Editing a nanobody against the protein component of ribonuclease P

The target was the ribonuclease P protein component from Nitrospirota: MVEGLLKTEEPKGESGFRPPKVTLKRLTRPEIRNVFEKGRKVLSSAFVLFFIESRASTPPSYSIQVKKKLGTAAERNRTKRIFREALQRHKLLLKGYQLILIPRSDSKGIGLNDAVDQVMKIFLGMQRKK

The starting binder was a nanobody: QVQLQESGGGLVQAGGSLRLSCAASGTIFTNYYDGWYRQAPGKQREWVAGIDSDGDIEYADFVKGRFTISRDNAKNTVFLQMNSLKPEDTAVYYCNRLDQSRIGQNAPWGKGTQVTVSS

Folding the sequences together gives this model.
């Protein structure tokens, strides 16, 4: 009946669950300074991203810097948590980068799916120029 | 520049399976990321699964073990095996290969391949 579907040409196709092999790391203070001084800047509708390519295949490193004018402490903490999770969803995409994400004030109500999509769009070249 | 061609879409009943293929041609990057994405009418394109040049794999939460991404390096082809399909999986599916050294460059999207799941 389905006997022919058990043989694959790829490594053993277990269930979709596997422990993560890549983890996000926090930038150190010197690394934050370096990204601001020498990195590139890109814009999305939800945030500003500063970034620099460091080393191929290294775990991604990040800082999320939510400005006080974005909102209340609760709103700032929620925004930071959402963008941290969005970066986690794309950790393989982010390998080899050091990045600083600064949410725009009008993104304080952003949902997780929208944040994930905005991070993806930066890599896929859908960002505004300048 | 890498060119990608999606194929394998079609019409299938709920609970069915499809295998999507993404054939890559052109320049081979040393550090790259292959992704599958989908877009339903009126919605934004959303990430489905990814596999990097080291072979590490990630899936979106909604996949829940139903889809499997894989790559045949000899054929330079990425696959998405989709099982237990649901009507909400109906979308145009796209693949894309990103050079991980060039964040923010425009990615060439192909025309995609339509997947339609009937109830």
């Amino acid at each position: 009946m389905v006997e022919g579907l058990l043989k694959t040409e790829e490594p053993k196709g277990e269930s979709g669950f596997r422990p993560p092999k890549v983890t996000l790391k926090r930038l150190t203070r010197p690394e934050i300074r370096n990204v601001f001084e020498k990195g590139r800047k890109v814009l999305s509708s939800a945030f500003v991203l500063f970034f620099i390519e460091s080393r191929a295949s290294t775990p991604p490193s990040y800082s999320i810097q939510v400005k006080k004018k974005l909102g209340t402490a609760a709103e700032r903490n929620r925004t930071k948590r959402i963008f941290r999770e969005a970066l986690q969803r794309h950790k393989l995409l982010l390998k080899g980068y050091q990045l600083i994400l600064i949410p725009r004030s009008d993104s304080k109500g952003i949902g997780l799916n929208d944040a994930v999509d905005q991070v993806m769009k930066i890599f896929l070249g859908m960002q505004r120029k300048k | 520049q890498v060119q990608l061609q999606e194929s394998g879409g079609g019409l299938v009943q709920a609970g069915g399976s499809l295998r999507l293929s993404c054939a890559a041609s052109g320049t081979i990057f040393t550090n790259y990321y292959d992704g599958w994405y989908r877009q339903a009418p009126g919605k934004q394109r959303e990430w489905v699964a990814g596999i990097d040049s080291d072979g590490d794999i990630e899936y979106a939460d909604f996949v829940k073990g139903r889809f499997t991404i894989s790559r045949d390096n000899a054929k330079n082809t990425v696959f998405l095996q989709m099982n237990s399909l649901k009507p909400e999986d109906t979308a145009v599916y796209y693949c894309n290969r990103l050079d991980q050294s060039r964040i923010g460059q425009n990615a060439p999207w192909g025309k995609g391949t339509q997947v339609t799941v009937s109830s």

The site combined a helical stretch around the target's R89 to L94, loop residue K95, a second helical stretch around M120 to L124, and strand residues including F51 and Y97. Numbering runs sequentially along each chain, not by an antibody scheme. All structures and outcomes here were computed, and none was measured. Each mutant was built on and compared with the best design so far, called the template.

The first mutant was R102Y+G104D, in the binder's CDR3. R102 hydrogen-bonded through its backbone to the target's Y97, and G104 grazed I122 and F123. This variant was predicted to leave the binder far less able to bind. It could not be placed reliably, perhaps because aspartate put a charge beside hydrophobic residues.

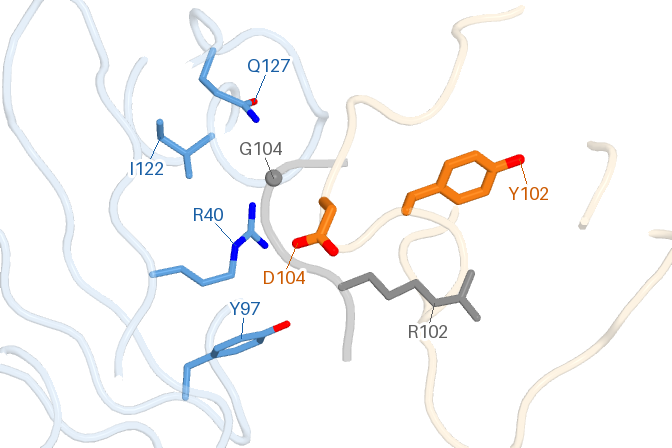
R102Y+G104D laid onto the template's pose near target R40, Y97, I122 and Q127, with old side chains gray, new ones orange and target residues blue. Throughout, dashed lines are the polar contacts of just the one model drawn; the text counts only contacts that most of the models share.

Y33I+I103K changed CDR1 and CDR3. Y33 rested on the target's L92 and L93, while I103 lay against F51, Y97, I122 and F123. The modelled grip was much looser than before, with no dependable pose. Burying a lysine in that largely aromatic pocket would probably be costly.

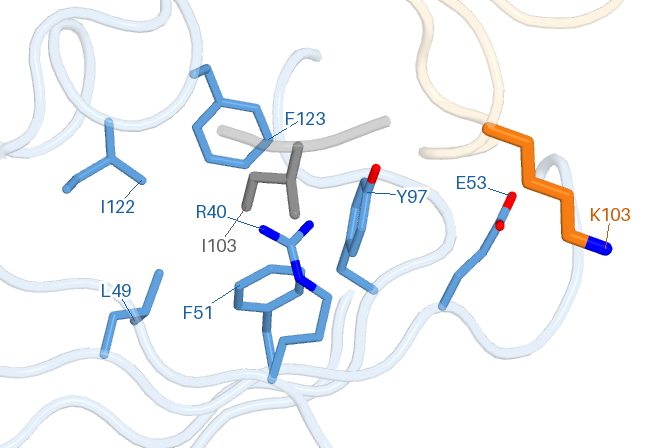
I103K laid onto the template's pose near target F51, Y97, I122 and F123.

Y33L+R102W replaced the same tyrosine over the target's leucines and the arginine bonded to Y97. Predicted recognition was far poorer than in the template, and the binding mode was uncertain. A smaller side chain at 33 may cover the leucines less well, though tryptophan could equally be responsible.

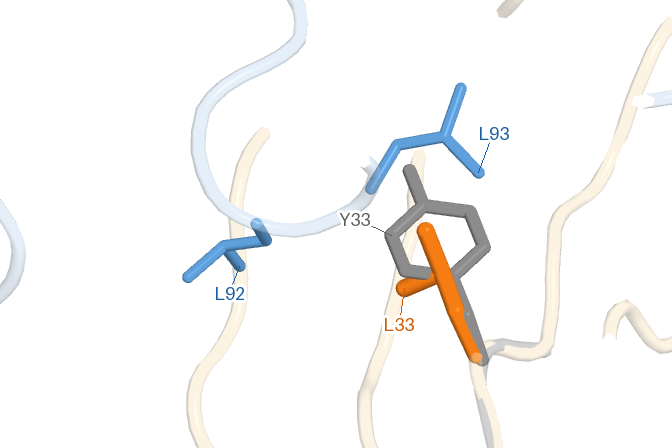
Y33L laid onto the template's pose beside target L92 and L93.

S101R+I103F altered a serine that brushed the target's E53 and Y97, along with the isoleucine in the pocket. This variant was expected to be better able to bind, and it became the template. In a shifted pose, F103 kept the isoleucine's partners, reached V42 and added a backbone hydrogen bond to E53. R101 made only glancing contacts, so fuller filling of the pocket was the likelier reason, although the edits were not separated.

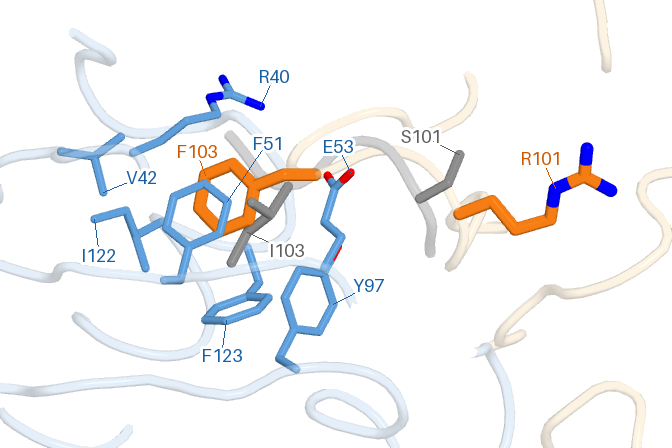
S101R+I103F near target V42, F51, E53, Y97, I122 and F123.

D52L+D54S removed two CDR2 aspartates. Both formed salt bridges with the target's K95, and D54 also hydrogen-bonded to S57. The computed grip was far looser, and no trustworthy pose emerged. Neutral side chains probably left K95 without the charges that had held it.

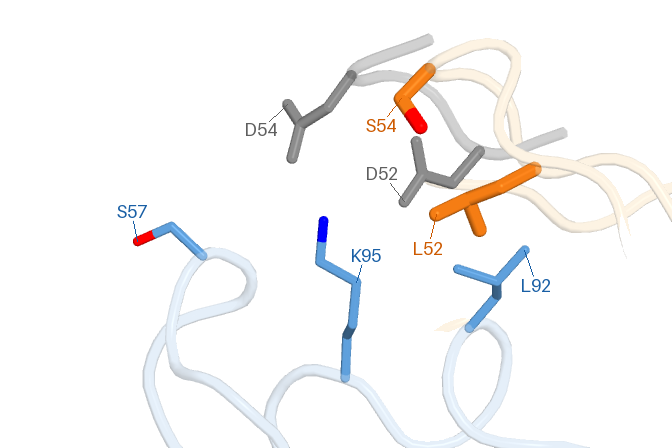
D52L+D54S near target S57, L92 and K95.

D54E+R102M lengthened one of those aspartates and replaced an arginine that now only skimmed the target's E53 and Y97. Recognition was predicted to be much poorer. E54 kept the salt bridge but lost the bond to S57, and M102 lightly touched Y97. Such small contact changes did not explain so large a drop.

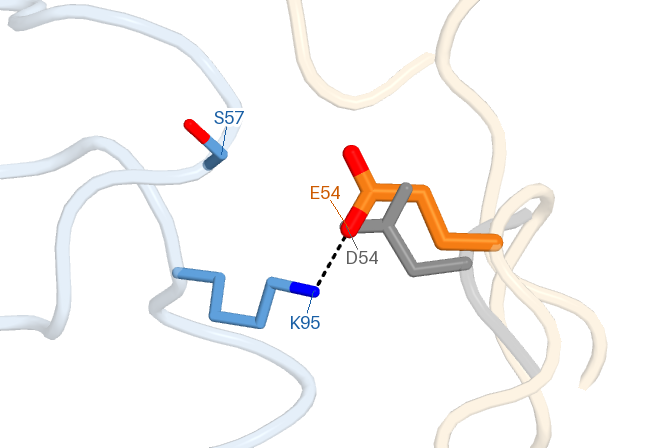
D54E beside target S57 and K95.

I57F+E58L also lay in CDR2. I57 grazed the target's R18 and L92, while E58 lay against K91 and L92, with a salt bridge to the former and a hydrogen bond to the latter's backbone. This variant was predicted to bind about as well, so the template stayed. The pose shifted, with F57 meeting F17 and R18, and L58 meeting P20, K91 and L92. New packing may have offset the lost polar bonds.

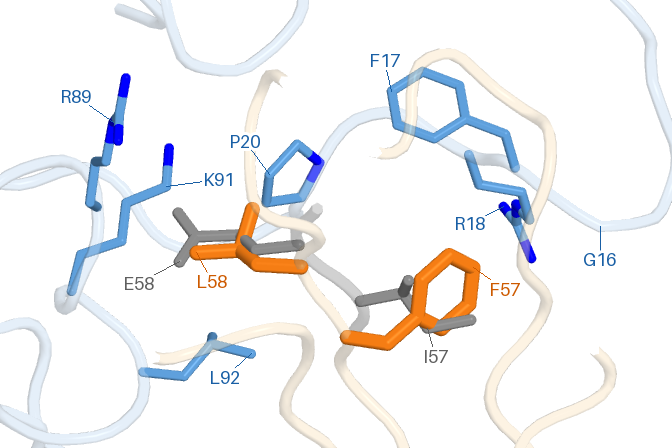
I57F+E58L near target F17, R18, P20, K91 and L92.

E58W+F103H replaced that glutamate beside the target's K91 and L92, and the phenylalanine in the pocket. The modelled grip was much looser, without a reliable pose. Histidine may have been too polar for the pocket, or tryptophan too bulky for its place.

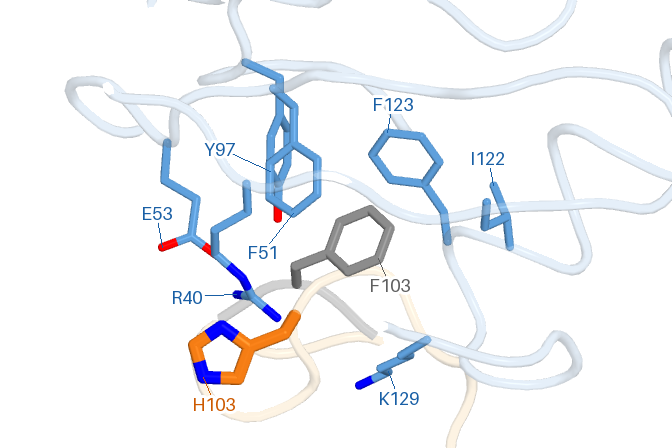
F103H laid onto the template's pose near target F51, Y97, I122 and F123.

Q100M+F103I removed a CDR3 glutamine that hydrogen-bonded to the backbone of the target's L92, and restored isoleucine in the pocket. Predicted recognition was poorer than in the template. The pose shifted, M100 leaned on K95 without that bond, and I103 did not reach V42. The binder's E58 also lost its salt bridge. New backbone bonds from residues 101 and 102 to Y97 apparently did not compensate.

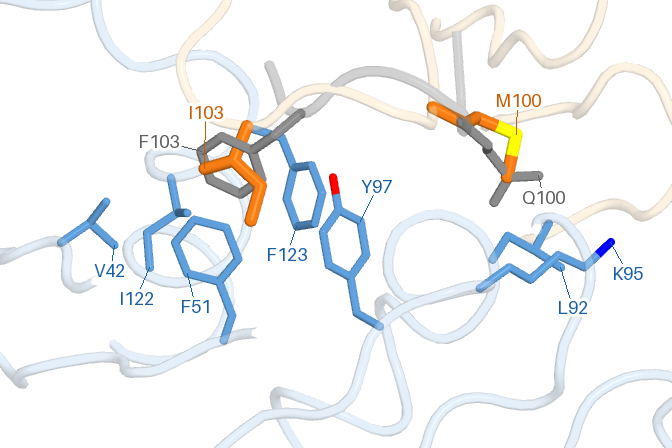
Q100M+F103I near target V42, F51, L92, K95 and Y97.

N31Y+N106R changed a CDR1 asparagine against the target's A56 and a CDR3 asparagine against L124. This variant was expected to be better able to bind, and it became the template. Y31 stayed on A56, while R106 added a hydrogen bond to the backbone of L124. As the pose shifted, the binder's Q44 bonded to K121 and Q100 to the backbone of L93, though E58 lost its salt bridge. The added hydrogen bonds plausibly helped, but neither edit could be credited alone.

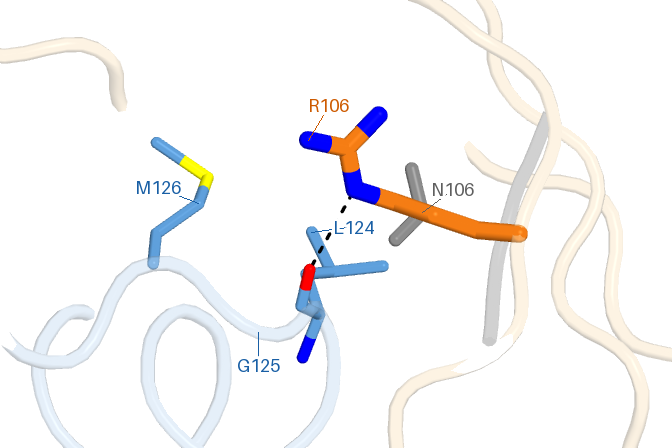
N106R beside target L124, G125 and M126.

L98T+F103L shrank two CDR3 side chains. L98 rested on the target's L124, and F103 spanned the pocket as far as R40 and V42. The computed grip was far looser. In a shifted pose, T98 touched L93 instead, L103 fell short of R40 and V42, and the binder lost bonds to the backbone of L92 and L93. Reduced hydrophobic bulk probably outweighed the contacts gained elsewhere.

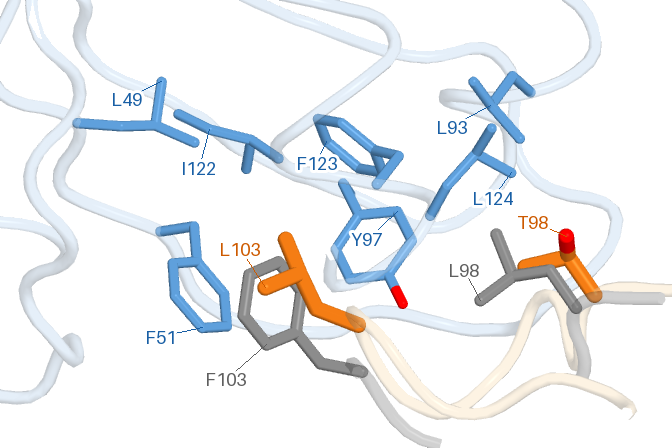
L98T+F103L near target F51, L93, Y97, F123 and L124.

D52E+R102P lengthened an aspartate paired with the target's K95 and replaced the arginine skimming E53 and Y97. Recognition was predicted to be far poorer, and the pose was unresolved. The charge was preserved, so side-chain length may matter at 52, or proline may have distorted CDR3.

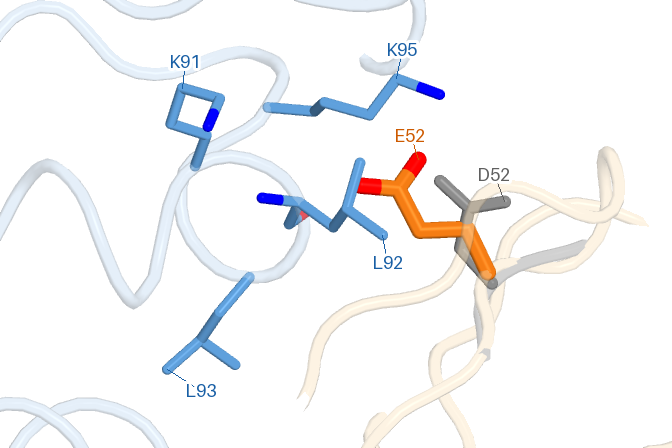
D52E laid onto the template's pose near target K91, L92, L93 and K95.

D52M+D54E again changed both partners of the target's K95. This variant was expected to be much less able to bind. The pose moved, M52 settled on L92, and E54 had no lasting contact. Losing both salt bridges was the likely cause.

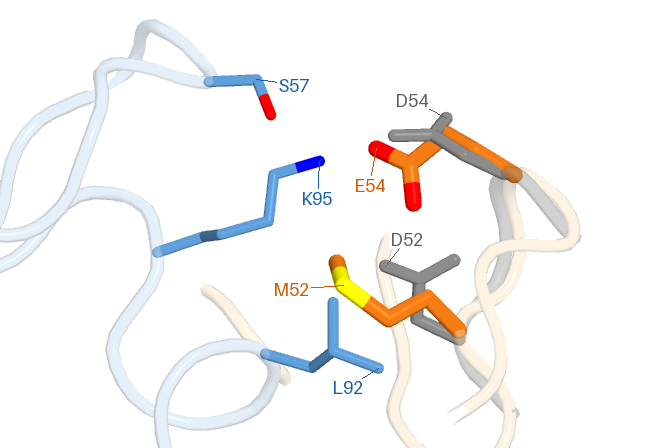
D52M+D54E near target S57, L92 and K95, with the old binder laid onto the new pose.

I57G+Q100K changed an isoleucine that grazed the target's L92 and the glutamine bonded to the backbone of L92 and L93. The modelled grip was tighter than before, and this mutant became the template. K100 bonded to the backbone of L93 and K95, the binder's L98 regained contact with F123, and G57 remained peripheral. Lysine's amino group may suit the backbone carbonyls where the helix ends, although glycine could also have helped by relaxing CDR2.

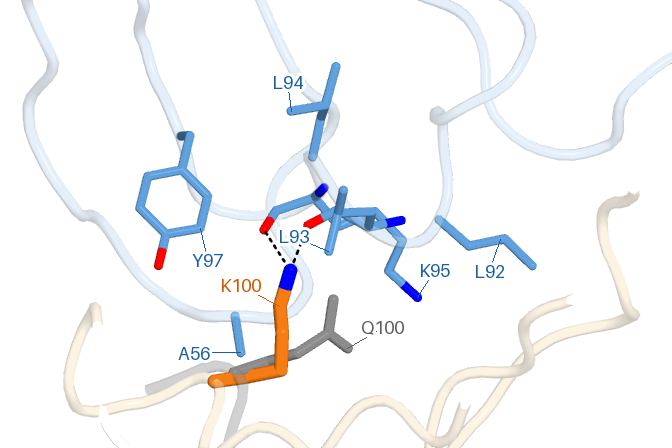
Q100K near target L92, L93, L94 and K95.

D52Y+Y59Q replaced the aspartate that touched the target's L92 and paired with K95, plus a tyrosine with no persistent contact. Predicted recognition was far poorer, with no credible pose. Tyrosine could not supply the salt bridge and may have crowded the site.

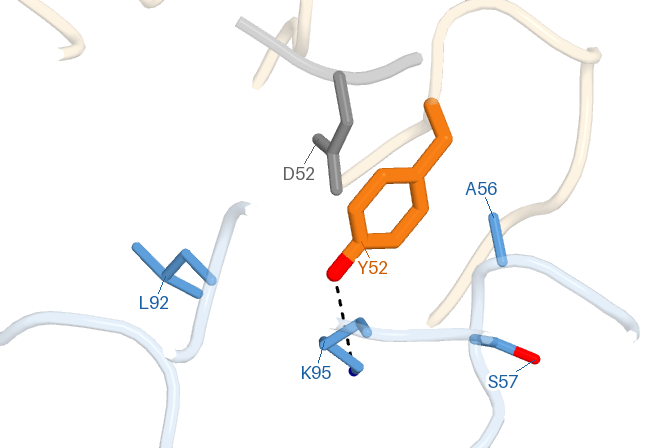
D52Y near target A56, S57, L92 and K95.

I51Y+E58Y introduced two rings into CDR2. I51 brushed the target's L92, while E58 lay against H90 and L92 and bonded to the backbone of K91, L92 and L93. This variant was predicted to be far less able to bind and could not be placed with confidence. Since leucine at 58 had been tolerated in an earlier pairing, bulk may have mattered more than lost charge.

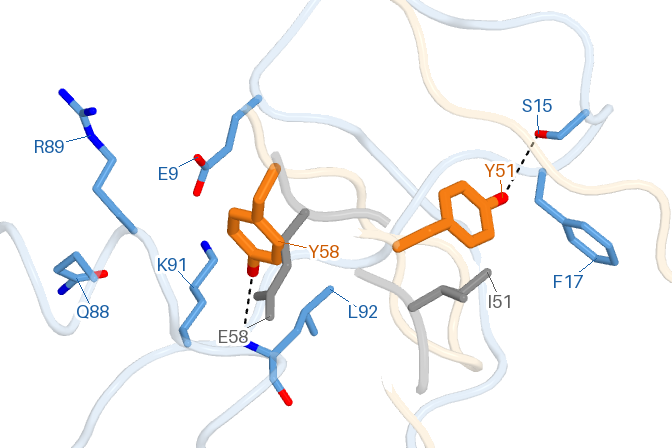
I51Y+E58Y laid onto the template's pose near target F17, R89, K91 and L92.

The best design overall carried N31Y+I57G+Q100K+S101R+I103F+N106R. It had a confidently modelled interface and was predicted to bind far better than the start: QVQLQESGGGLVQAGGSLRLSCAASGTIFTYYYDGWYRQAPGKQREWVAGIDSDGDGEYADFVKGRFTISRDNAKNTVFLQMNSLKPEDTAVYYCNRLDKRRFGQRAPWGKGTQVTVSS

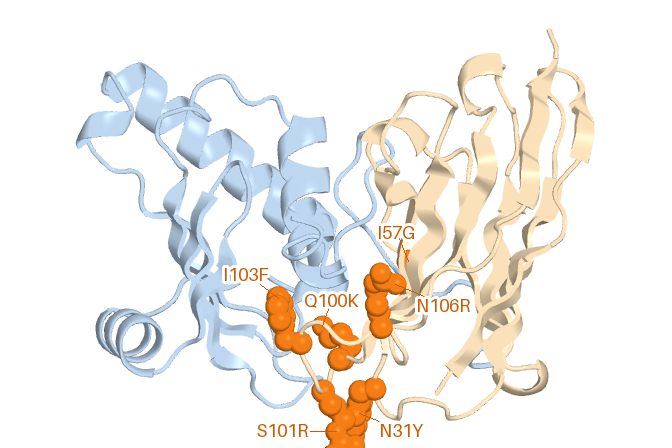
The final complex, with the target pale blue, the binder pale orange and side chains that differ from the start as orange spheres.

The predictions favored a hydrophobic center with polar anchors around it. Phenylalanine suited binder position 103, in the pocket of the target's V42, F51, Y97, I122 and F123. The binder's Y33 covered L92 and L93, and L98 covered F123 and L124. Framework residues Y37, W47 and W109, never edited, lay along the helix bearing M120 and L124.

Around that center, the predictions favored short acidic side chains at binder positions 52 and 54, near the target's K95, and long hydrogen-bond donors, K100 and R106, reaching the target's backbone. The binder's E58 also bonded to that backbone, and D61 paired with R89. They disfavored smaller or polar residues at 103, aliphatic replacements at 33, large rings at 58 and every replacement tried at 52, 54 or 102. Because all edits came in pairs, these preferences remained inferences.